# Shaping a minibinder against an FMN-binding protein

The surface we are covering belongs to an FMN-binding protein from Bacillota. It runs across several strands, over a loop carrying an aromatic side chain, and onto a helix near the start of the chain. Our binder is a helical miniprotein of 88 residues.

Here is the target, which may be one domain of the full protein: MGLMVYTERNLEKLANAAIRDIDITALADGIYTGGYSMFPVSAEVRVTVKGQRITGIELLEHNNGRGAPAEVIPSCVVEAQSLDVDAVSGATYSSKVILKAIENALEGAER

And here is the starting binder: PAQLEAELAFNQAQRRAFGSLVTLMARLFAIVANPGAPDFEERVAETMREFEAEMARVLADPNVTRSMKEQWRDFKEEFEELLEEIRQ

The two are predicted to dock like this:
């Protein structure tokens, strides 16, 4: 297995990763950090939950080559109050890694 | 001034950790592309020692994110599984 094959396997796993539509109204108030990594992409976020709503998402790290357009995903999640948002066209892997990072942060906020 | 220095240290640590991982991955994959080479086990052992030393530095660095450290751990595990398959 070569570096290109390893990278392609990872990106395929990421593209196929499931993202739970977590019930935002069941979350405890707090500030939660989450990250997700699938070489060569990664993201880390800080999510603020208050009053059963996501009030903000800060993108602490987004390591990618051409995924900068996906950096709107945090705003999309806040607007929708849901993880069920469309991936950004041409930035599918970065959209997924950011969504997985948000999912991981919110799993820390579950009862 | 102190915040700028912290951001520069964070960026430098992240770039080094990623660059080192890519370099070591490429070297390890090049070695396993020719498992019949007479020095195969010597080259694997030497390069894995170097990988482990750099991984230890990366894992201990507070300026390296949890996600980057996870990439190092995931690759190590995957590569060790590949070596076991090659050796059987």
């Amino acid at each position: 297995m070569g570096l290109m094959v390893y990278t392609e396997r990872n990106l395929e796993k990421l593209a196929n990763a499931a993202i739970r539509d977590i019930d935002i109204t069941a979350l405890a108030d707090g500030i939660y950090t989450g990250g997700y990594s699938m070489f060569p992409v990664s993201a880390e976020v800080r999510v603020t939950v208050k009053g059963q709503r996501i009030t903000g998402i800060e993108l602490l790290e987004h390591n990618n080559g051409r995924g900068a357009p996906a950096e709107v995903i945090p705003s999309c999640v806040v607007e929708a109050q849901s993880l069920d948002v469309d991936a950004v066209s041409g930035a599918t892997y970065s959209s997924k890694v950011i969504l997985k990072a948000i999912e991981n942060a919110l799993e820390g906020a579950e009862r | 001034p102190a915040q700028l220095e912290a951001e520069l240290a964070f960026n430098q640590a992240q770039r080094r950790a990623f660059g080192s991982l890519v370099t070591l991955m490429a070297r390890l994959f090049a070695i396993v592309a020719n498992p019949g080479a007479p020095d195969f086990e010597e080259r694997v052992a030497e390069t894995m020692r170097e990988f482990e030393a750099e991984m230890a530095r990366v894992l201990a660095d507070p300026n390296v994110t949890r996600s980057m450290k996870e990439q190092w751990r995931d690759f190590k595990e995957e590569f060790e599984e590949l070596l076991e398959e090659i050796r059987q």

All the structures and binding effects we discuss are computed, and only experiments could confirm them.

At the outset, the binder's first helix lays Phe18, Leu21, Val22 and Met25 against the target's loop residue Phe39, while its third helix reaches the target's Tyr6, Arg9 and Ser37. Each trial modifies the best design so far, our baseline, and is compared with it.

## Trial 1: Thr65Asp

Should Thr65Asp be adopted, the target is predicted to be held about equally tightly. Thr65, in a binder loop, hydrogen-bonds to the target's Glu61. Aspartate gives that up and merely grazes the target's Gly35 and Tyr36. The binder shifts, gaining a salt bridge from its Glu7 to the target's Arg46 but losing packing at the target's Phe39 and Leu3. These changes may cancel, and the baseline stays.

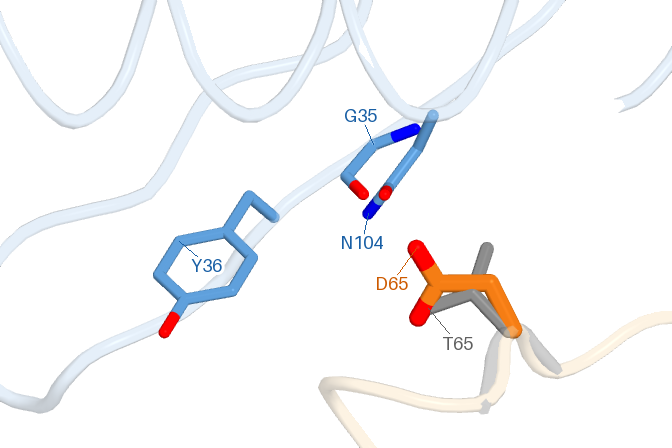
Thr65Asp near the target's Gly35 and Tyr36, with the old binder laid onto the new pose; in the close-ups, old side chains are gray, new ones orange and target residues blue. Throughout, dashed lines are the polar contacts of just the one model drawn; the text counts only contacts that most of the models share.

## Trial 2: Gln14Phe

Following Gln14Phe, predicted binding is sharply reduced. Gln14, on the binder's first helix, hydrogen-bonds to the target's Glu61, which a phenyl ring cannot do. The variant cannot be placed reliably, so we cannot tell whether the lost bond or the added bulk is responsible. We leave it behind.

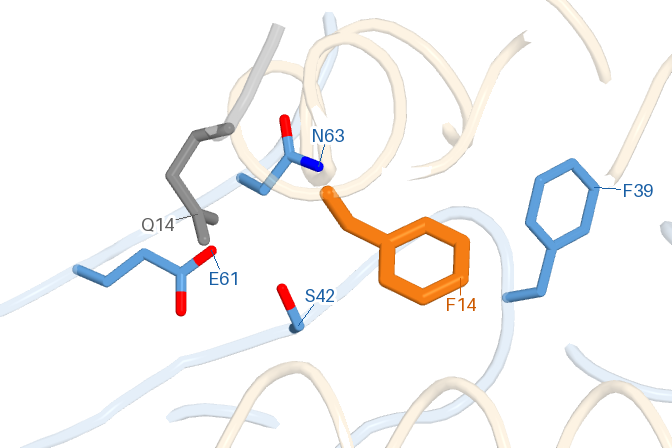
Gln14Phe laid onto the earlier pose, with the target's Phe39, Ser42, Glu61 and Asn63.

## Trial 3: Val22Ile/Phe29Met/Thr65Tyr

Scoring Val22Ile/Phe29Met/Thr65Tyr suggests far poorer binding. Three contact sites change together: Val22 meets the target's Phe39, Phe29 covers its first few residues and Tyr6, and Thr65 bonds to its Glu61. No dependable arrangement emerges, and we cannot single out a cause.

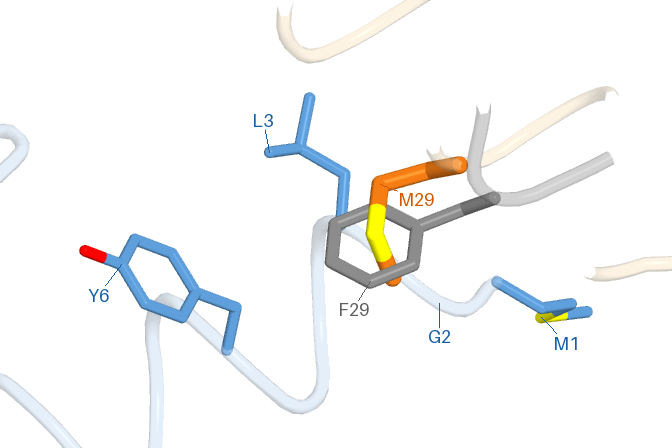
Phe29Met beside the target's Met1, Gly2, Leu3 and Tyr6.

## Trial 4: Thr65Tyr/Asp74Leu

Swapped into the baseline, Thr65Tyr/Asp74Leu leaves predicted binding about the same. Tyr65 rests against the target's Glu61 without threonine's hydrogen bond. Position 74, on the third helix, goes from marginal contact to nothing persistent, and the binder's Glu78 gains a hydrogen bond to the target's Tyr6. So tyrosine at 65 can be tolerated, but we keep the baseline.

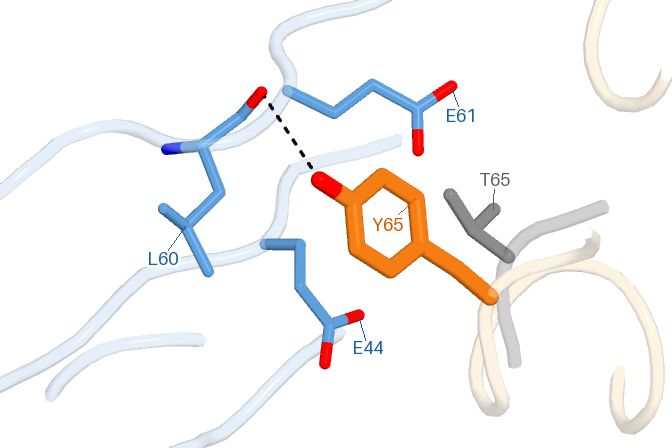
Thr65Tyr beside the target's Glu44, Leu60 and Glu61.

## Trial 5: Leu21Met/Met25Ala

If we adopt Leu21Met/Met25Ala, we expect the target to be held more weakly. Met21 still meets the target's Phe39, as leucine does. But Met25 spans the target's Leu3, Tyr6 and Phe39, whereas alanine scarcely reaches Leu3. Leaving that hydrophobic patch unfilled is the likelier cost, and we decline the pair.

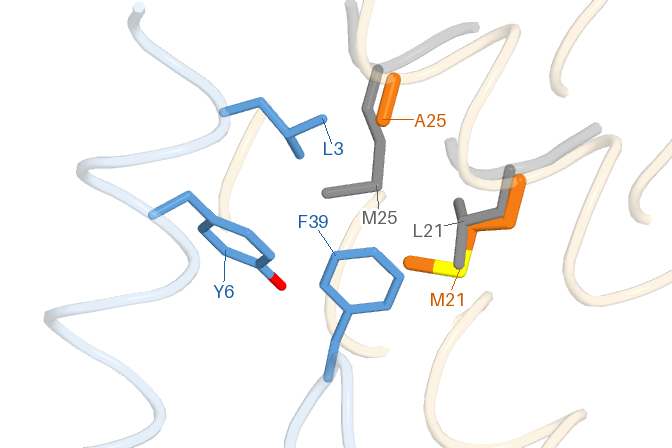
Leu21Met/Met25Ala with the target's Leu3, Tyr6 and Phe39.

## Trial 6: Met25Tyr

Following Met25Tyr, computed binding falls steeply, and no convincing complex forms. Methionine can bend to fit among the target's Leu3, Tyr6 and Phe39; a rigid ring with a hydroxyl probably cannot. Taken with the alanine variant, this suggests the site wants moderate, flexible bulk. Met25 stays.

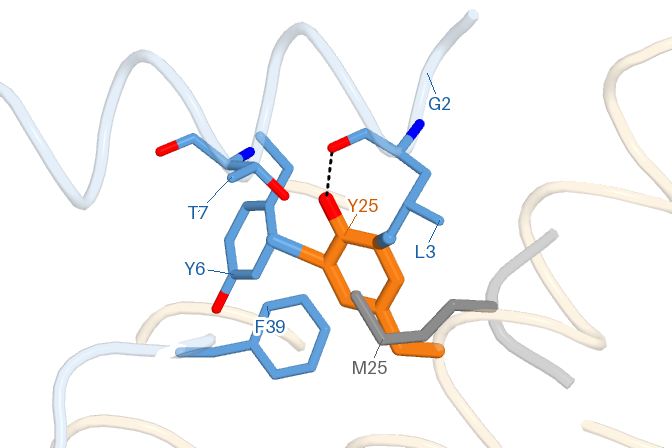
Met25Tyr among the target's Gly2, Leu3, Tyr6, Thr7 and Phe39.

## Trial 7: Glu70Arg/Gln71Arg

Scoring Glu70Arg/Gln71Arg points to much poorer binding, again without a trustworthy pose. Glu70 only skims the target's Ser37, but Gln71 hydrogen-bonds to that serine and to the backbone of the target's Val41, while leaning on Phe39. A long, charged arginine may not fit where that amide sits, though the pair hides the individual effects.

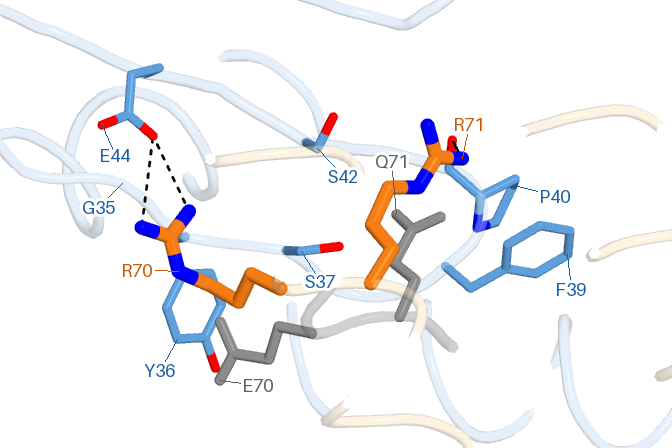
Glu70Arg/Gln71Arg near the target's Tyr36, Ser37, Phe39 and Pro40.

## Trial 8: Phe10Arg/Glu78Asp

Introduced into the baseline, Phe10Arg/Glu78Asp boosts predicted binding. Neither residue at position 10 holds a lasting contact. On the third helix, the shorter Asp78 keeps glutamate's salt bridge to the target's Arg9 and its packing against Tyr6, and adds a hydrogen bond to that tyrosine. The binder's Gln71 loses its bond to the target's Ser37. The new bond may help, but we cannot divide the credit. Both substitutions enter the baseline.

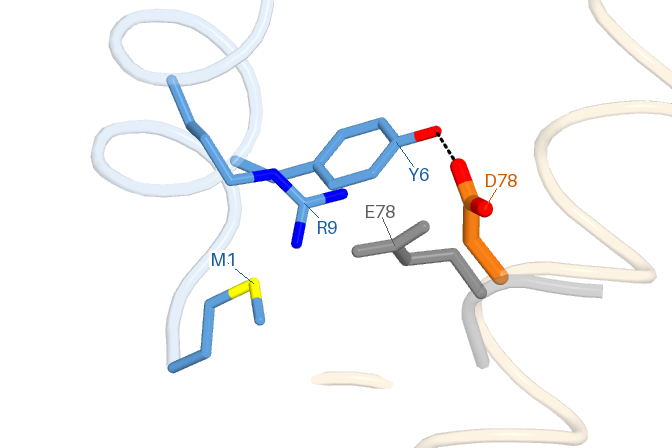
Glu78Asp beside the target's Met1, Tyr6 and Arg9.

## Trial 9: Gln14Gly/Phe29Tyr/Asp74Pro

Should Gln14Gly/Phe29Tyr/Asp74Pro be adopted, the modelled hold on the target weakens. Gly14 cannot bond to the target's Glu61 as glutamine does, Tyr29 loses contact with the target's Tyr6, and Pro74 remains peripheral. Hydrogen bonds from the binder's Gln71 and Asp78 also disappear. Glycine and proline both tend to destabilize helices, which may add to the cost. The baseline stands.

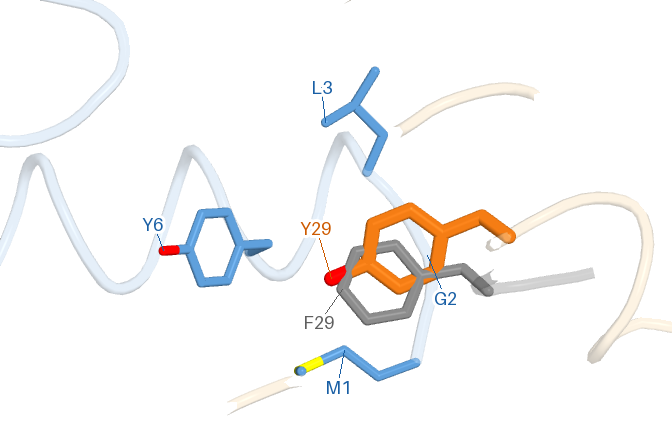
Phe29Tyr with the target's Met1, Gly2, Leu3 and Tyr6.

## Trial 10: Thr65Asp

Following Thr65Asp on the present baseline, predicted binding is greatly reduced and the placement becomes uncertain. We again remove the hydrogen bond to the target's Glu61, yet this substitution is roughly neutral on the starting design. The contacts don't explain the difference; the rest of the binder apparently matters. We keep threonine.

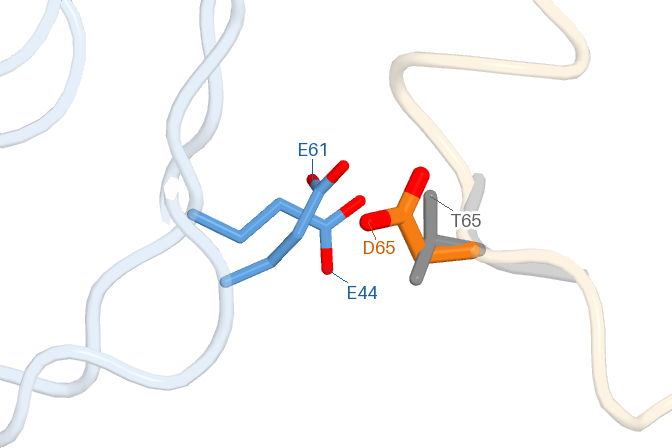
Thr65Asp laid onto the earlier pose, beside the target's Glu44 and Glu61.

## Trial 11: Leu21Phe/Asp78Glu

Scoring Leu21Phe/Asp78Glu suggests far weaker binding. Phe21 reaches the target's Tyr6 as well as Phe39. Glu78 forms salt bridges with the target's Arg9 and Lys13 but abandons Tyr6. The binder moves, and although it gains contacts elsewhere, it loses the bonds from its Thr65 to the target's Glu61 and from its Gln71 to the target's Val41 backbone. Extra salt bridges do not guarantee a better prediction, and we discard the pair.

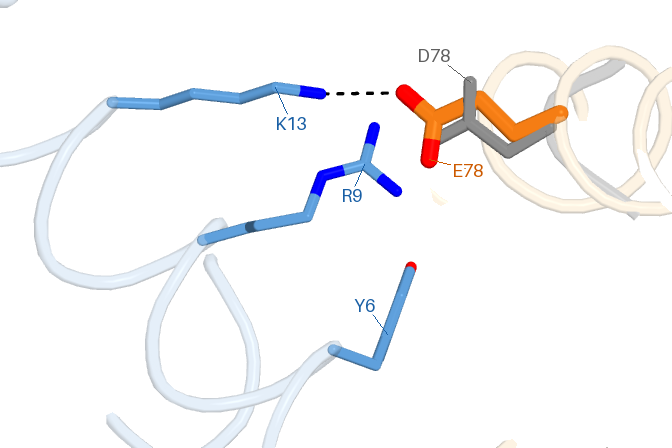
Asp78Glu with the target's Tyr6, Arg9 and Lys13, the old binder laid onto the new pose.

## Trial 12: Gln14Phe/Phe18Trp/Thr65Asp

Swapped into the baseline, Gln14Phe/Phe18Trp/Thr65Asp strengthens predicted binding. Phe14 trades a hydrogen bond for packing across the target's Ser42, Ala43, Glu44 and Glu61. Trp18 keeps phenylalanine's contacts with the target's Phe39 and Pro40 and extends to Ser37, Val41, Ser42 and Asn63. Asp65 leaves the target's Glu61 for Gly35.

The binder settles differently, its Gln3 meeting the target's Ile31 and its Glu7 pairing with the target's Arg46, while some packing at the target's Met1, Leu3 and Phe39 is lost. Notice that neither Gln14Phe nor Thr65Asp helps alone on earlier baselines. Perhaps the broad tryptophan supports a pose that suits them, but no variant isolates it. We carry all three forward.

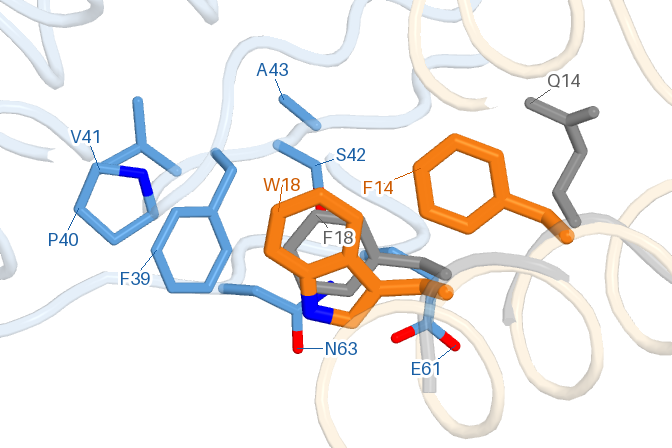
Gln14Phe/Phe18Trp with the target's Phe39, Pro40, Ser42, Ala43, Glu61 and Asn63, the old binder laid onto the new pose.

## Trial 13: Gln71Met

If Gln71Met is adopted, the target is expected to be held less tightly. In this pose, Gln71 hydrogen-bonds to the backbone of the target's Met38 and Phe39. Methionine lies against the same stretch but cannot replace those bonds. This single substitution suggests that the amide matters beyond filling space, so glutamine stays.

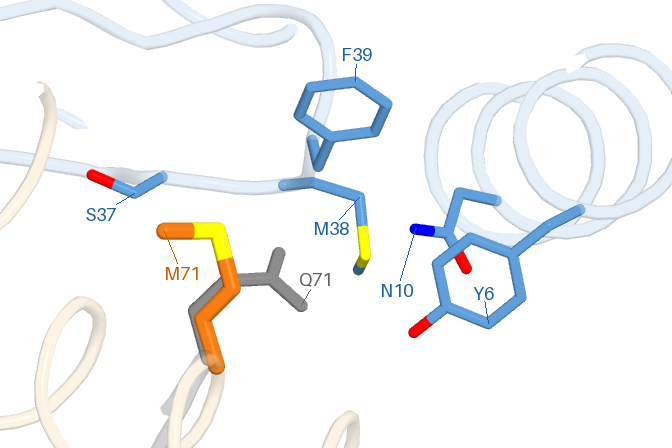
Gln71Met beside the target's Ser37, Met38 and Phe39.

## Trial 14: Phe14Asn/Ser67Leu

Following Phe14Asn/Ser67Leu, modelled binding drops a long way. Asn14 makes no sustained contact. Leu67, on the third helix, loses serine's hydrogen bond to the target's Ser37 backbone and spreads onto the strand residues that Phe14 covers in the baseline. The pose shifts, breaking the salt bridge to the target's Arg46 and bringing the binder's Asp65 near the like-charged target Glu61. Leucine's broad contact apparently does not compensate, and we keep neither substitution.

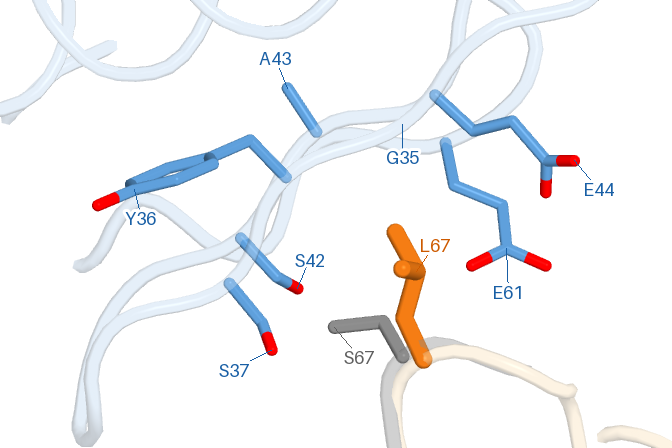
Ser67Leu with the target's Tyr36, Ser37, Ser42, Ala43 and Glu44, the old binder laid onto the new pose.

## Trial 15: Asn11Arg/Phe14Arg

Scoring Asn11Arg/Phe14Arg indicates much poorer binding. Positive charges might look attractive near the target's Glu44 and Glu61, but neither arginine forms a salt bridge. Arg11 loses asparagine's hydrogen bonds to both glutamates. Arg14 finds hydrogen bonds to the target's Ser37 and nearby backbone, yet retains only Glu44 of the ring's packing partners. Fit seems to count for more than charge here, and the baseline remains.

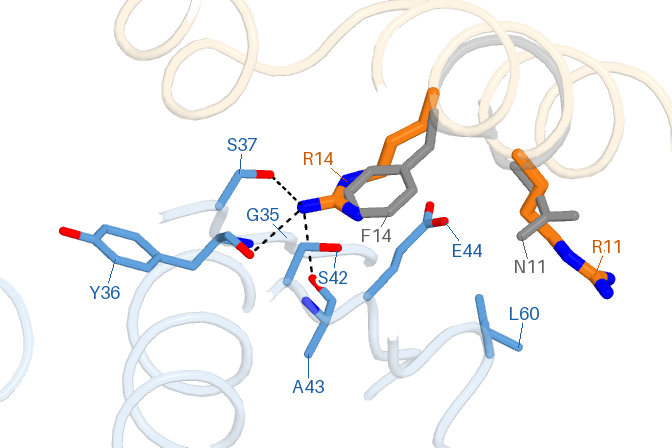
Asn11Arg/Phe14Arg near the target's Tyr36, Ser37, Ala43, Glu44 and Leu60.

## Trial 16: Leu21Phe

Placed in the baseline, Leu21Phe improves predicted binding. Leu21 has no persistent partner in this pose, and the larger ring just brushes the target's Tyr6 and Phe39. The binder's Met25 regains the target's Leu3, while contacts from its Gln71 to the target's Met38 and from its Asp78 to the target's Tyr6 lapse. A fuller hydrophobic patch is plausible, though the contacts explain the gain only partly. Unlike trial 11, this tests Phe21 alone and on a different baseline. We adopt it.

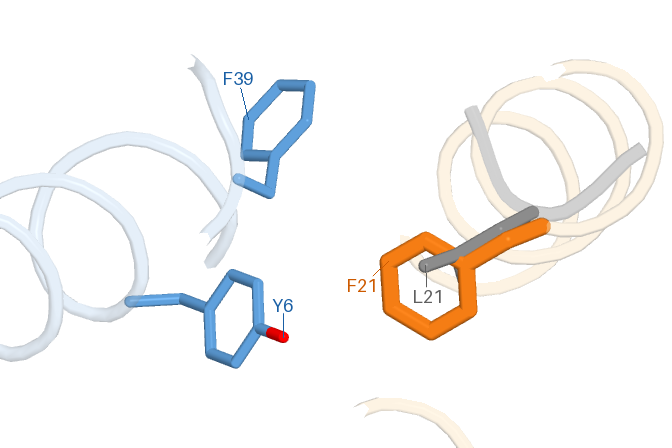
Leu21Phe beside the target's Tyr6 and Phe39.

## Trial 17: Arg10Ala/Phe14Leu/Asp65His

Should Arg10Ala/Phe14Leu/Asp65His be adopted, the computed grip on the target loosens. Arg10 now hydrogen-bonds to the target's Thr33, and alanine forfeits that. Leu14 reaches only the target's Glu44, so it covers less than the flat ring does. His65 adds contact with the target's Tyr36, seemingly too little to compensate. The baseline is unchanged.

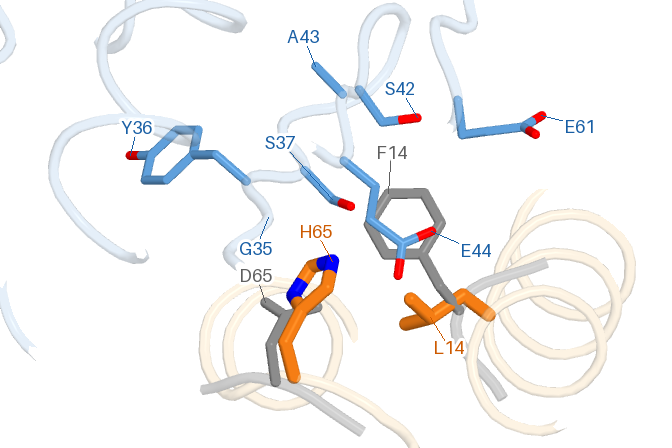
Phe14Leu/Asp65His with the target's Gly35, Tyr36, Ser42, Ala43, Glu44 and Glu61.

## Trial 18: Asn11Lys/Phe14Glu

Following Asn11Lys/Phe14Glu, predicted binding is reduced. Lys11 loses asparagine's bonds to the target's Glu44 and Glu61, while Glu14 replaces the ring's packing with a negative charge close to Glu44. The binder's first helix also loses contacts with the target's Ile31, Thr33 and Leu60. Repulsion and lost contact probably both contribute, and we set the pair aside.

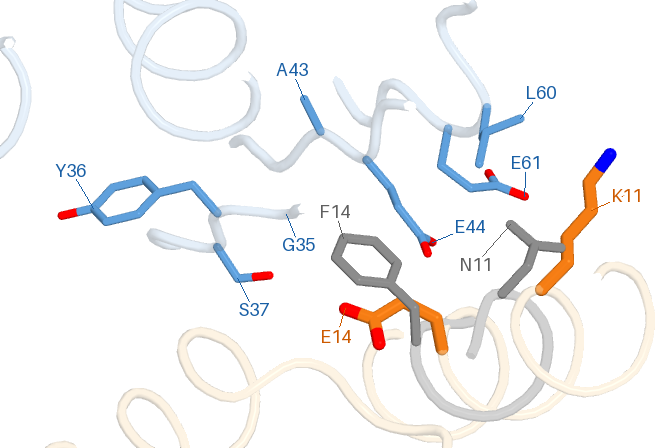
Asn11Lys/Phe14Glu near the target's Ala43, Glu44, Leu60 and Glu61.

## Trial 19: Phe14Tyr/Asp65Gln/Asp78Asn

Scoring Phe14Tyr/Asp65Gln/Asp78Asn suggests far poorer binding, with no reliable complex to inspect. The substitutions look conservative, but they add a hydroxyl to the ring lying on the target's strands, lengthen the side chain beside its Gly35, and remove the charge paired with its Arg9. Any could matter, and we keep none.

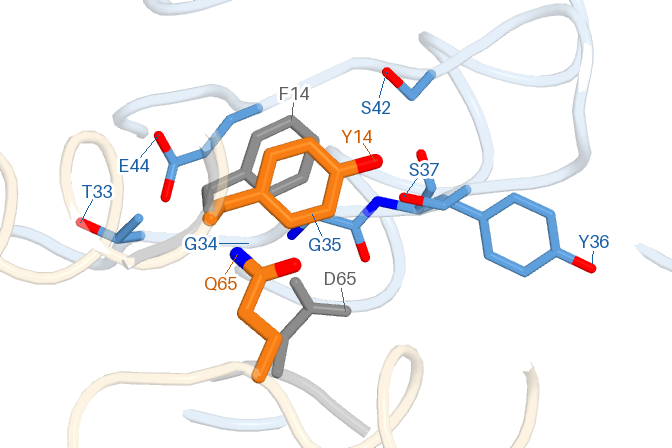
Phe14Tyr/Asp65Gln laid onto the earlier pose, with the target's Gly35, Tyr36, Ser37, Ser42 and Glu44.

## What this target wants

The best design comes from trial 16 and carries Phe10Arg/Gln14Phe/Phe18Trp/Leu21Phe/Thr65Asp/Glu78Asp. It is predicted to bind far better than the start, with a confidently modelled interface.

Its sequence is: PAQLEAELARNQAFRRAWGSFVTLMARLFAIVANPGAPDFEERVAETMREFEAEMARVLADPNVDRSMKEQWRDFKEDFEELLEEIRQ

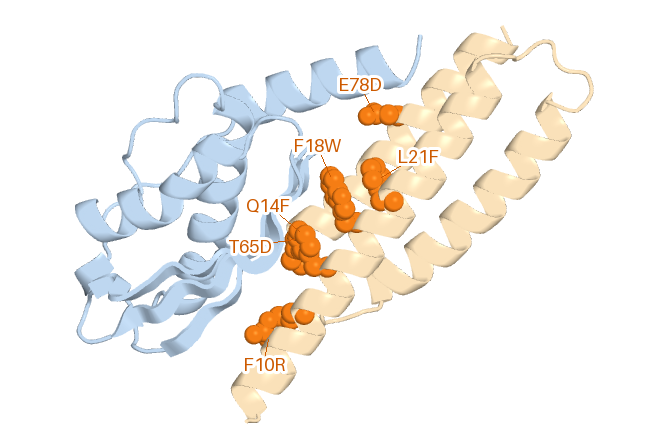
The final complex, with the target pale blue, the binder pale orange and the side chains that differ from the start as orange spheres.

The predictions favor broad aromatic coverage from the binder's first helix: Phe14 over the target's strands, together with Trp18 across its Phe39 loop. Next to these, they favor hydrophobic side chains around the target's Leu3, Tyr6 and Phe39, with flexible Met25 in the middle, Val22 and Phe29 alongside, and Phe21 at the edge.

Around that core, the favored design places polar groups precisely. The binder's Asn11 bonds to the target's Glu44 and Glu61, its Arg10 to Thr33, and its Ser67 and Gln71 to the target's backbone. Its Glu7, Arg15 and Asp78 pair with the target's Arg46, Glu61 and Arg9, respectively. Asp65 fits this design, but its effect varies with the surrounding sequence.

The clearest things to avoid, because they are tested alone, are tyrosine at binder position 25 and methionine in place of Gln71. Combined substitutions also argue against shrinking Met25, putting long basic side chains at 11, or replacing Phe14 once Trp18 is present. Above all, the predictions favor side chains that suit the current pose, so a substitution is worth testing again when its neighbours change.